# Side-chain requirements for a minibinder against a Methylotenera phosphatase

The target is a protein-tyrosine-phosphatase from an unclassified Methylotenera. Its binding site spans a helix, neighbouring strands and adjoining loops.

Target sequence: MILKTYNVLILGTHNSARSIMAEALFNTTGDGVFKAYSAGSSPAGVVNRFGVEEIRNTGYPIKNLRSKSWNEFLLPRSPTMHFVITVCDELVSQPLPVFRGNPMKAHWGFEDPTAIGGSFEEKKEAFKKAFQQIRNRVDLFTALPLAHLDQVALDQGMAKWQKQFDLSSVQVSHNLNP

The starting binder is a helical protein of 77 residues that faces this site with its first two helices.

Starting sequence: MAETLAELFVKLIDLVGDDPEGQRWLRALIRLVKEGKIKSERRIKAALRYFMKAVEEGSLDDFDPDDMEDFFRRIVE

Predicted complex (target, then binder):
């Protein structure tokens, strides 16, 4: 039996810290069900050293870490995506490109560990905290029983649900229809 | 047109965020589904929608930890 692999594109602004750590965690968690990629809207071109140190503990090959533009995933031969996950709040208010596969969109707003001004140790601690928060979210996501879930909706319905939440900031809507 | 299980799960992960209580509850629900303890799609959706409402209203703290098993027991087939 051949199991389906789900492609996940993780987007940050610089693709140097949070999105890189999430890529590594996704690719080392979940029994090979997910294949994760990362990219940035304005890539730094380098990966943050503190992020590399956290990733070392996962066993993900350091040679795979690369800060890159999301334009690489708009090309005709780029992988089709099932999920797109934004990890920085700056991307919530911007239109995203239409990535191949019309992926289901999610937003995982994590605190930016590179914004912590301070000593070496304070920066190291900020990355450790961010890494653990990302791990917790990745663990939940990769535990999803996607083989039992409706694949049709992964292609079509997520945008509707996310748009509803973005627009309404849901009011006390007392009891939605069963 | 109806929301799928995948959409509801992904939405709930987004809504729970970094809340340790929400993450623990969601992990327990995922485990029950994976173990086949809740087989009906309708019951899984109901549990997900109920949990989503609780997160949105900020009422997860209203769940007594001792009541968690009772909640999931009601939705197990």
């Amino acid at each position: 039996m051949i199991l389906k692999t789900y492609n996940v594109l993780i987007l940050g602004t610089h693709n140097s810290a949070r999105s890189i750590m999430a890529e590594a965690l996704f690719n080392t968690t979940g029994d090979g069900v997910f294949k994760a990629y990362s990219a940035g809207s304005s890539p730094a071109g380098v990966v943050n050293r503190f992020g590399v140190e956290e990733i070392r503990n996962t066993g993900y090959p350091i040679k795979n870490l690369r800060s890159k533009s999301w334009n690489e995933f708009l090309l005709p031969r780029s992988p089709t995506m099932h999920f797109v996950i934004t990890v920085c709040d700056e991307l919530v208010s911007q239109p995203l490109p239409v990535f191949r596969g019309n992926p289901m969109k999610a937003h995982w707003g994590f605190e930016d560990p590179t914004a912590i001004g301070g000593s070496f140790e304070e920066k190291k601690e900020a990355f450790k905290k961010a890494f653990q928060q990302i791990r917790n979210r990745v663990d939940l996501f990769t535990a999803l029983p996607l083989a039992h879930l409706d694949q049709v909706a992964l292609d079509q319905g997520m945008a509707k649900w996310q748009k509803q939440f973005d627009l309404s900031s849901v009011q006390v809507s007392h009891n939605l229809n069963p | 047109m109806a929301e799928t299980l995948a959409e509801l799960f992904v939405k709930l992960i987004d809504l729970v965020g970094d809340d340790p209580e929400g993450q623990r509850w969601l992990r327990a629900l995922i485990r029950l589904v994976k173990e086949g303890k809740i087989k009906s799609e309708r019951r899984i959706k109901a549990a997900l929608r109920y949990f989503m409402k609780a997160v949105e209203e900020g009422s997860l703290d209203d769940f007594d930890p001792d009541d968690m098993e009772d909640f999931f027991r009601r939705i197990v087939e």

The target's strands contribute Phe83 and Met104 to Trp108, its helix Arg137, Leu140 and Phe141, and the following loop region Leu144, Pro145 and Leu149. Throughout, positions up to 77 belong to the binder and higher ones to the target.

All structures, and all verdicts on whether binding rises, falls or holds, are computed rather than measured. Each step makes several replacements in the template, the best design so far, and is compared with it.

## The central hydrophobic patch and its borders

The first step, Leu32Ala with Lys34Arg, is predicted to be neutral. Position 32 has no lasting contact with the target in either form, and arginine at 34 rests against target Pro145 as lysine does. The starting design remains the template.

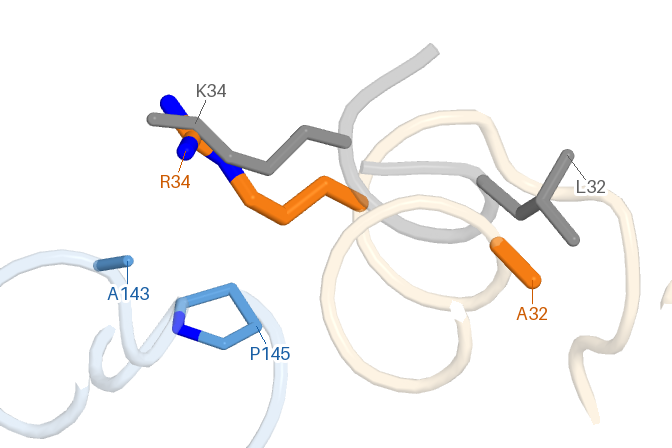
Lys34Arg and Leu32Ala are shown with target Ala143 and Pro145, with old side chains in gray, new ones in orange and target residues in blue. Only one of the repeated predictions is pictured each time, with dashes for its possible hydrogen bonds; a bond that most other predictions lack is treated as absent in the text.

Glu3Thr, Leu5Phe, Ile13Leu and Ile30Val together are far inferior by the score. In the template, Ile13 sits among target Trp108, Arg137, Leu140, Phe141 and Leu144, while Leu5 and Ile30 cover nearby nonpolar residues. The variant cannot be placed reliably. These three positions stay hydrophobic, so shape may matter, but no single replacement can be blamed.

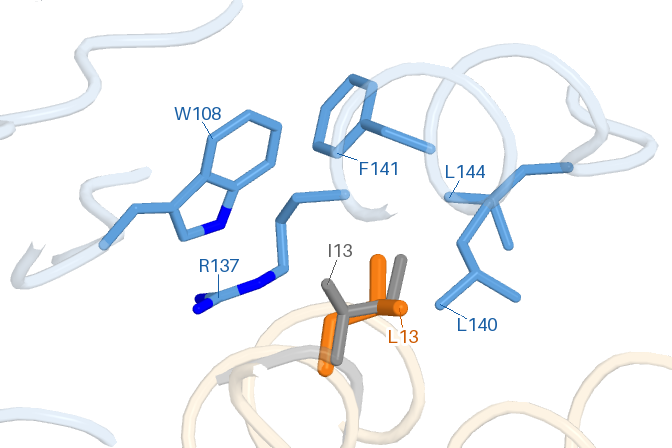
Ile13Leu is overlaid on the earlier pose among target Trp108, Arg137, Leu140, Phe141 and Leu144.

The next step combines Glu7Gln, Lys11Arg, Ile13Ala and Arg27Asn, and is predicted to be strongly deleterious. Again no trustworthy complex emerges. Alanine would leave much of the space around Ile13 empty, although the replacements also alter the side chains facing target Met104 and Leu140.

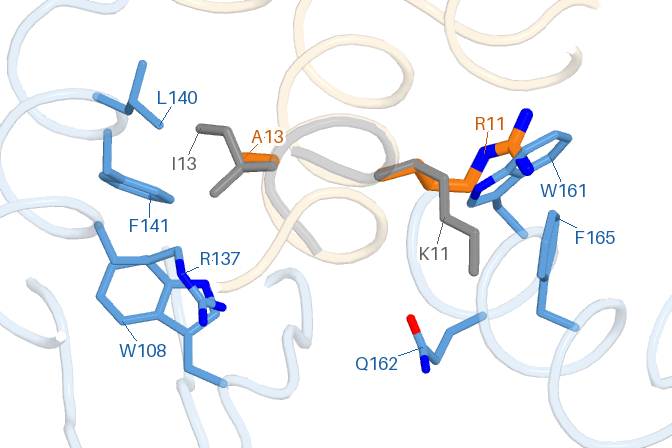
Ile13Ala and Lys11Arg are overlaid on the earlier pose, with target residues including Trp108, Phe141 and Trp161.

With Glu7Thr, Asp14Asn, Leu26Phe and Met52Leu, the design is inferior by the score. Asp14 hydrogen-bonds to target Trp108, whereas Asn14 leans against that residue and bonds to Arg137. Thr7 and Phe26 keep their predecessors' partners, but the binder shifts and Arg27 leaves target Leu140. The new contacts apparently fail to compensate.

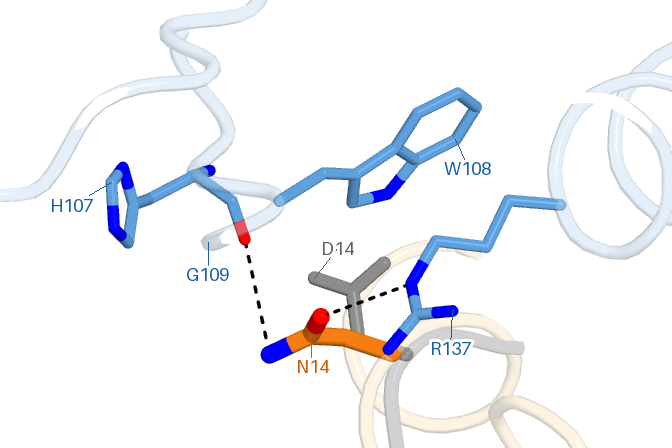
Asp14Asn appears with target His107, Trp108 and Arg137, with the old binder overlaid on the new pose.

## The flank around target Met104 and Leu149

Ala6Leu with Lys34Arg is predicted to be beneficial, and this variant becomes the template. Ala6 only grazes the target, while leucine reaches Phe83, Met104 and Leu154, plausibly burying more nonpolar surface. Arg34 now hydrogen-bonds to the backbone of target Ala143. Because the earlier step containing Lys34Arg is neutral, Leu6 is the likelier source of the gain.

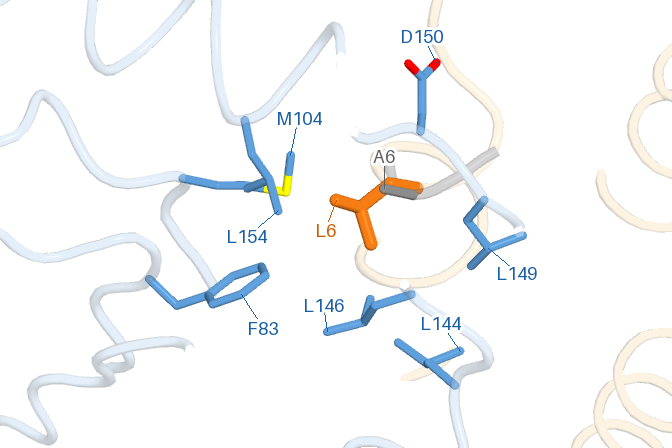
Ala6Leu is shown with target residues including Phe83, Met104, Leu149 and Leu154.

Glu35Asp and Val76Ala leave the score essentially unchanged and are not retained. Neither position engages the target steadily. The bond from Arg34 to target Ala143 disappears, which suggests that it contributes little.

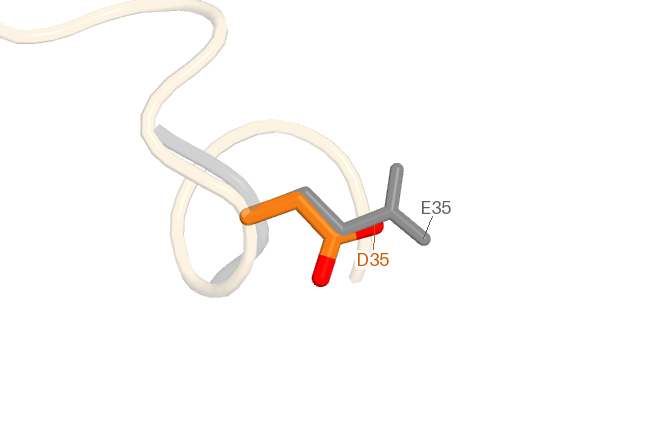
Glu35Asp is shown with no target residue near enough to draw.

Combining Leu5Met, Glu7Leu, Phe9Tyr and Arg34Gln gives a design far inferior by the score. Every replaced position keeps its partners, and Met5 adds target Val152, so the contacts do not explain the loss. One possibility is that the hydroxyl of Tyr9 is poorly accommodated beside target Leu144 and Leu149.

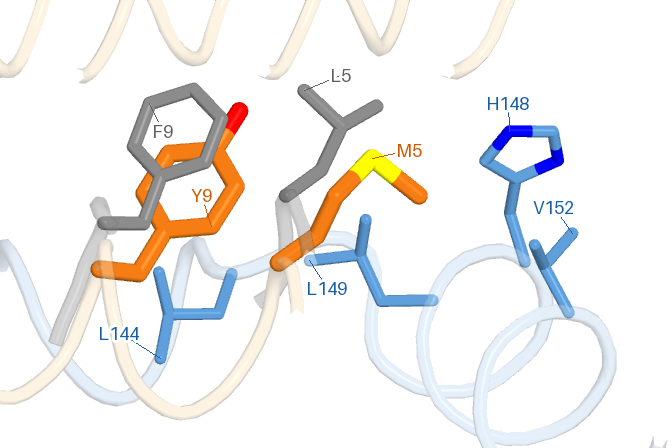
Phe9Tyr and Leu5Met appear with target Leu144, His148, Leu149 and Val152.

## The target helix and the interface rim

Asp18Leu with Arg27Trp is predicted to be strongly deleterious. Leu18 touches target Phe110 and Gln133 but cannot form the salt bridge that Asp18 makes with Arg137. Trp27 spreads beyond target Leu140 to Asp139 and Ala143. Losing the charge pair may outweigh this extra coverage, though the two effects are not separated.

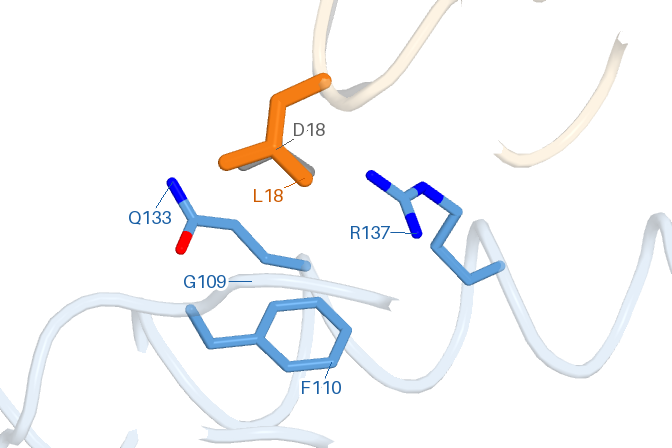
Asp18Leu is shown with target Phe110, Gln133 and Arg137.

The step comprising Glu7Phe, Gln23Asn, Arg27Trp and Arg34Glu is inferior by the score. Phe7 stays on target Met104, and Trp27 again lies broadly across the helix. However, the shorter Asn23 scarcely reaches target Leu140, and Glu34 lacks the backbone bond to Ala143. Added aromatic surface evidently does not ensure a predicted gain.

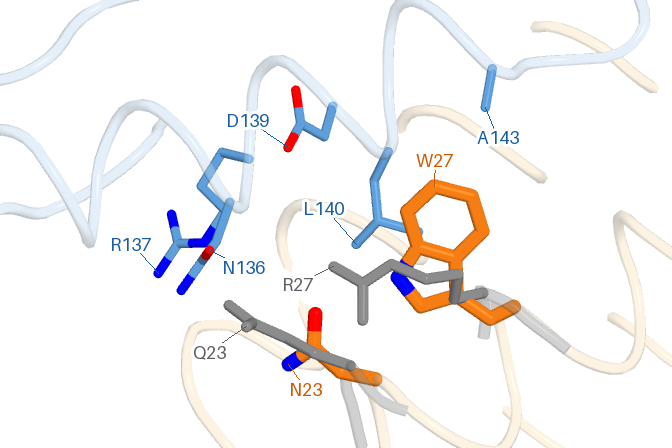
Arg27Trp and Gln23Asn appear with target Asn136, Arg137, Asp139, Leu140 and Ala143.

For Leu6Val, Asp18Trp, Gln23Lys and Arg34Ile, the predicted effect is deleterious. Val6 still meets target Phe83 and Met104, Lys23 bonds to Asn136, and Ile34 lies against Pro145 and His148. Trp18 forfeits the salt bridge to target Arg137, but Asp14 forms one instead, which may soften the loss.

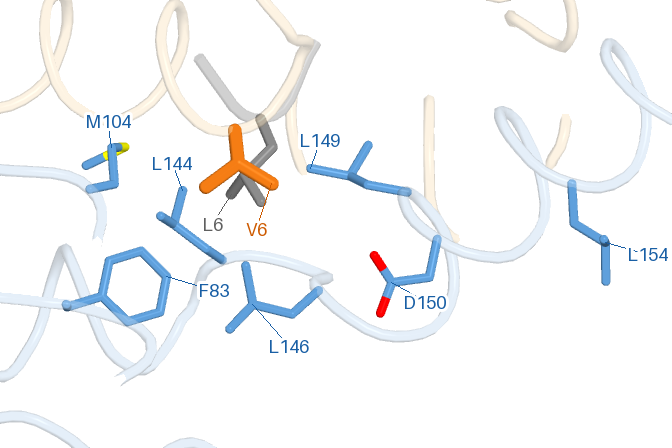
Leu6Val is shown with target residues including Phe83, Met104, Leu146 and Leu149.

Thr4Ala and Arg27His are predicted to be neutral, so the template stands. Ala4 gives up contacts with target Asp150 and Ala153, while His27 keeps Leu140 and adds Asp139. Both binder positions appear fairly tolerant.

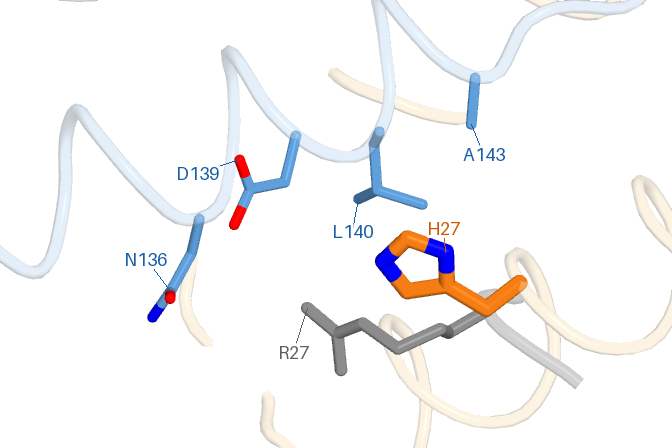
Arg27His appears with target Asn136, Asp139, Leu140 and Ala143.

A variant carrying Thr4His, Leu5Val, Gln23His and Arg27Leu scores about level with the template and is not adopted. The binder shifts and His4 makes no stable contact, but Val5 still meets target Leu149, and His23 and Leu27 still cover Leu140. Several kinds of side chain seem able to supply these peripheral contacts.

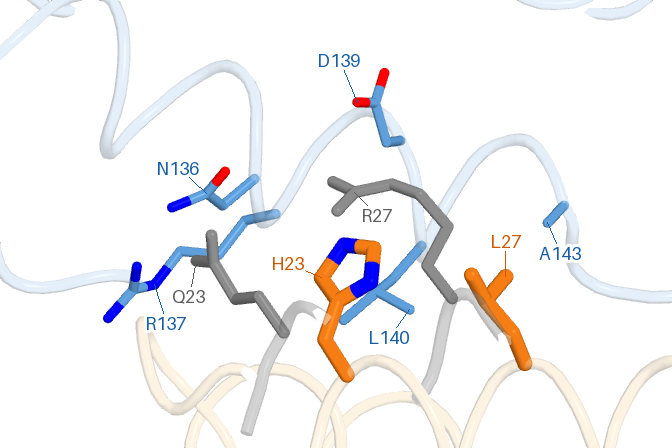
Gln23His and Arg27Leu are shown with target residues including Asn136, Leu140 and Ala143.

## The face of the binder's first helix and its loop

Phe9Tyr with Gly17Arg is far inferior by the score. Tyr9 retains target Leu144 and Leu149 and adds Pro145, while Arg17 brings a positive charge close to target Arg137. The binder moves, and Ile13 loses target Trp108. Repulsion is a plausible cause, but both variants containing Tyr9 fare very poorly, so either replacement may contribute.

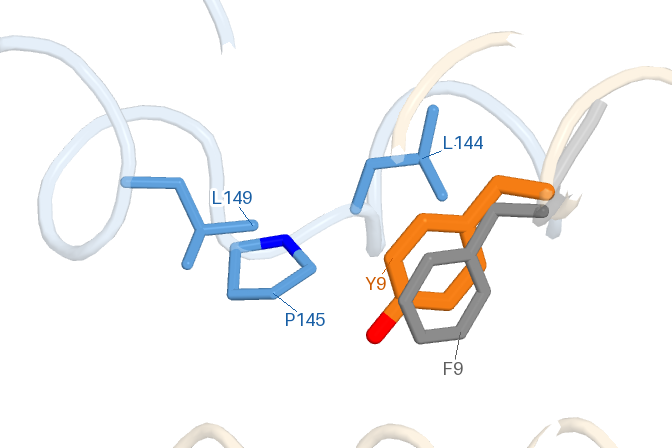
Phe9Tyr appears with target Leu144, Pro145 and Leu149, with the old binder overlaid on the new pose.

Together, Ile13Glu and Asp18Leu are predicted to be strongly deleterious. The modelling finds no dependable arrangement of the two proteins. Glutamate would put a charge into the largely hydrophobic patch, while leucine would remove the salt bridge to target Arg137.

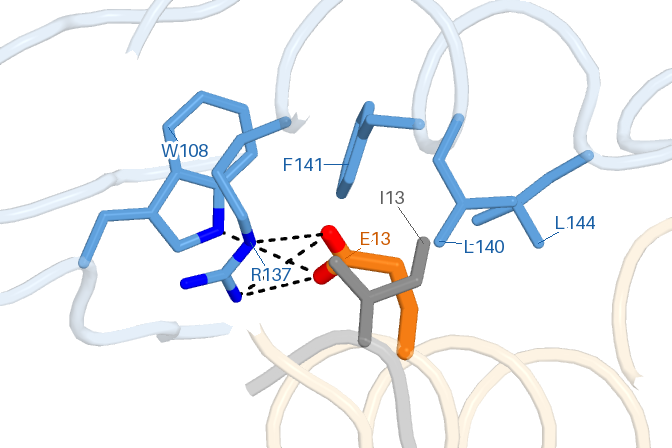
Ile13Glu is shown with target Trp108, Arg137, Leu140, Phe141 and Leu144.

Leu6Glu, Arg27Lys, Ile30Leu and Arg34Gly yield a design markedly inferior by the score. Glu6 loses leucine's contacts with target Phe83, Met104 and Leu154 and lies near the similarly charged Asp150, probably an unfavorable exchange. Lys27 keeps target Leu140, but Leu30 loses it and Gly34 hardly reaches the target, so the cost may be shared.

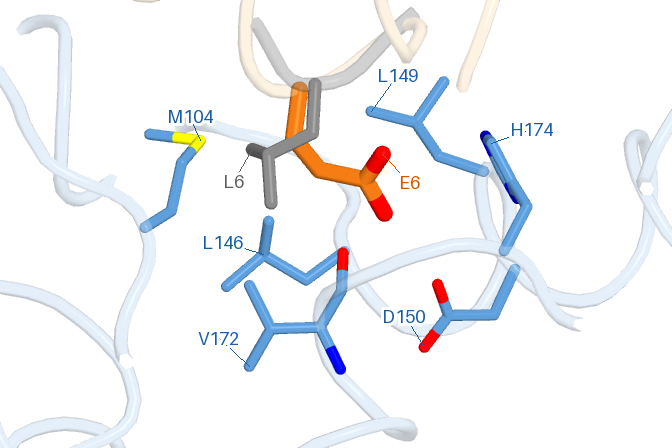
Leu6Glu appears with target Met104, Leu149 and Asp150, with the old binder overlaid on the new pose.

Pairing Glu7Gln with Ile13Lys is predicted to be highly deleterious, and the binder's placement becomes uncertain. Leucine, alanine, glutamate and lysine at position 13 all accompany this result. The patch therefore seems to favor both the nonpolar character and the shape of isoleucine, although none of these replacements is tested alone.

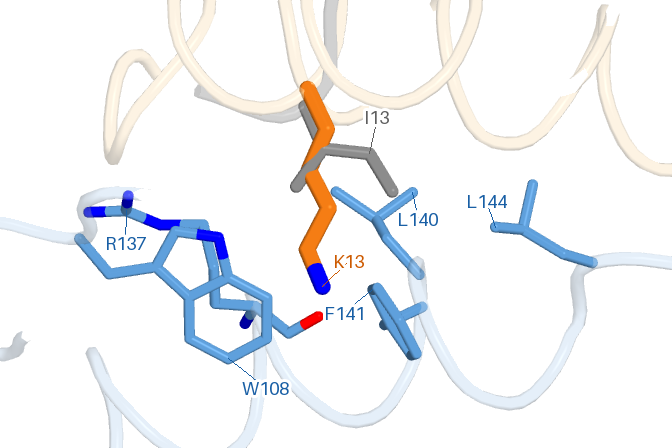
Ile13Lys is overlaid on the earlier pose among target Trp108, Arg137, Leu140, Phe141 and Leu144.

With Asp14Ser, Arg24Lys, Arg42Glu and Asp66Ala, the design is superior by the score and becomes the template. In the preceding template, Asp14 only brushes target His107 and Arg137, whereas Ser14 hydrogen-bonds to the His107 backbone. Arg34 loses its bond to target Ala143. A small hydroxyl side chain may suit the strand, but the other replacements, despite lacking stable target contacts, could act through the binder's fold or charge.

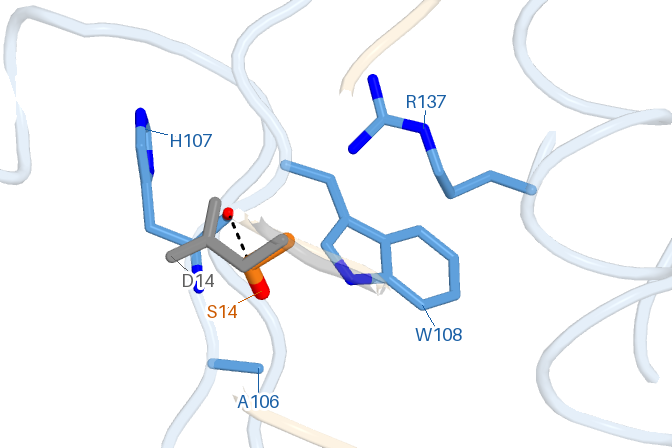
Asp14Ser is shown with target Ala106, His107, Trp108 and Arg137.

## The interface as a whole

The best design overall carries Ala6Leu, Asp14Ser, Arg24Lys, Lys34Arg, Arg42Glu and Asp66Ala. It is superior to the start by the score, and its interface is predicted with confidence.

Final sequence: MAETLLELFVKLISLVGDDPEGQKWLRALIRLVREGKIKSEERIKAALRYFMKAVEEGSLDDFDPADMEDFFRRIVE

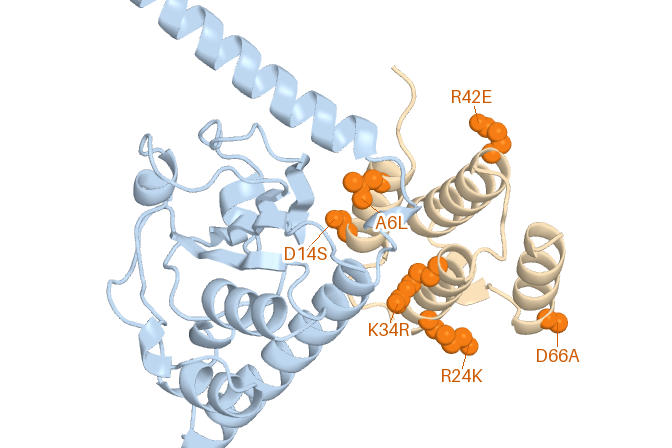
The final complex shows the target in pale blue, the binder in pale orange and side chains that differ from the start as orange spheres.

The predictions favor a closely fitted hydrophobic face on the binder's first helix. Ile13 occupies the patch around target Trp108 and Phe141, Leu6 reaches Phe83 and Met104, Val10 also meets Met104, and Phe9 lies against Leu144 and Leu149. Leu26 and Ile30 extend this face from the second helix. At its polar border, the favored design has Ser14 bonded to the target's His107 backbone, a compact Gly17, and an acidic Asp18 paired with target Arg137.

Binder positions 4, 5, 23 and 27 tolerate some variation. The predictions disfavor designs that replace Ile13, place an acid at 6, tyrosine at 9, arginine at 17 or tryptophan at 27, or exchange Asp18 for a hydrophobic residue. Because replacements are always made in groups, each of these preferences remains an inference.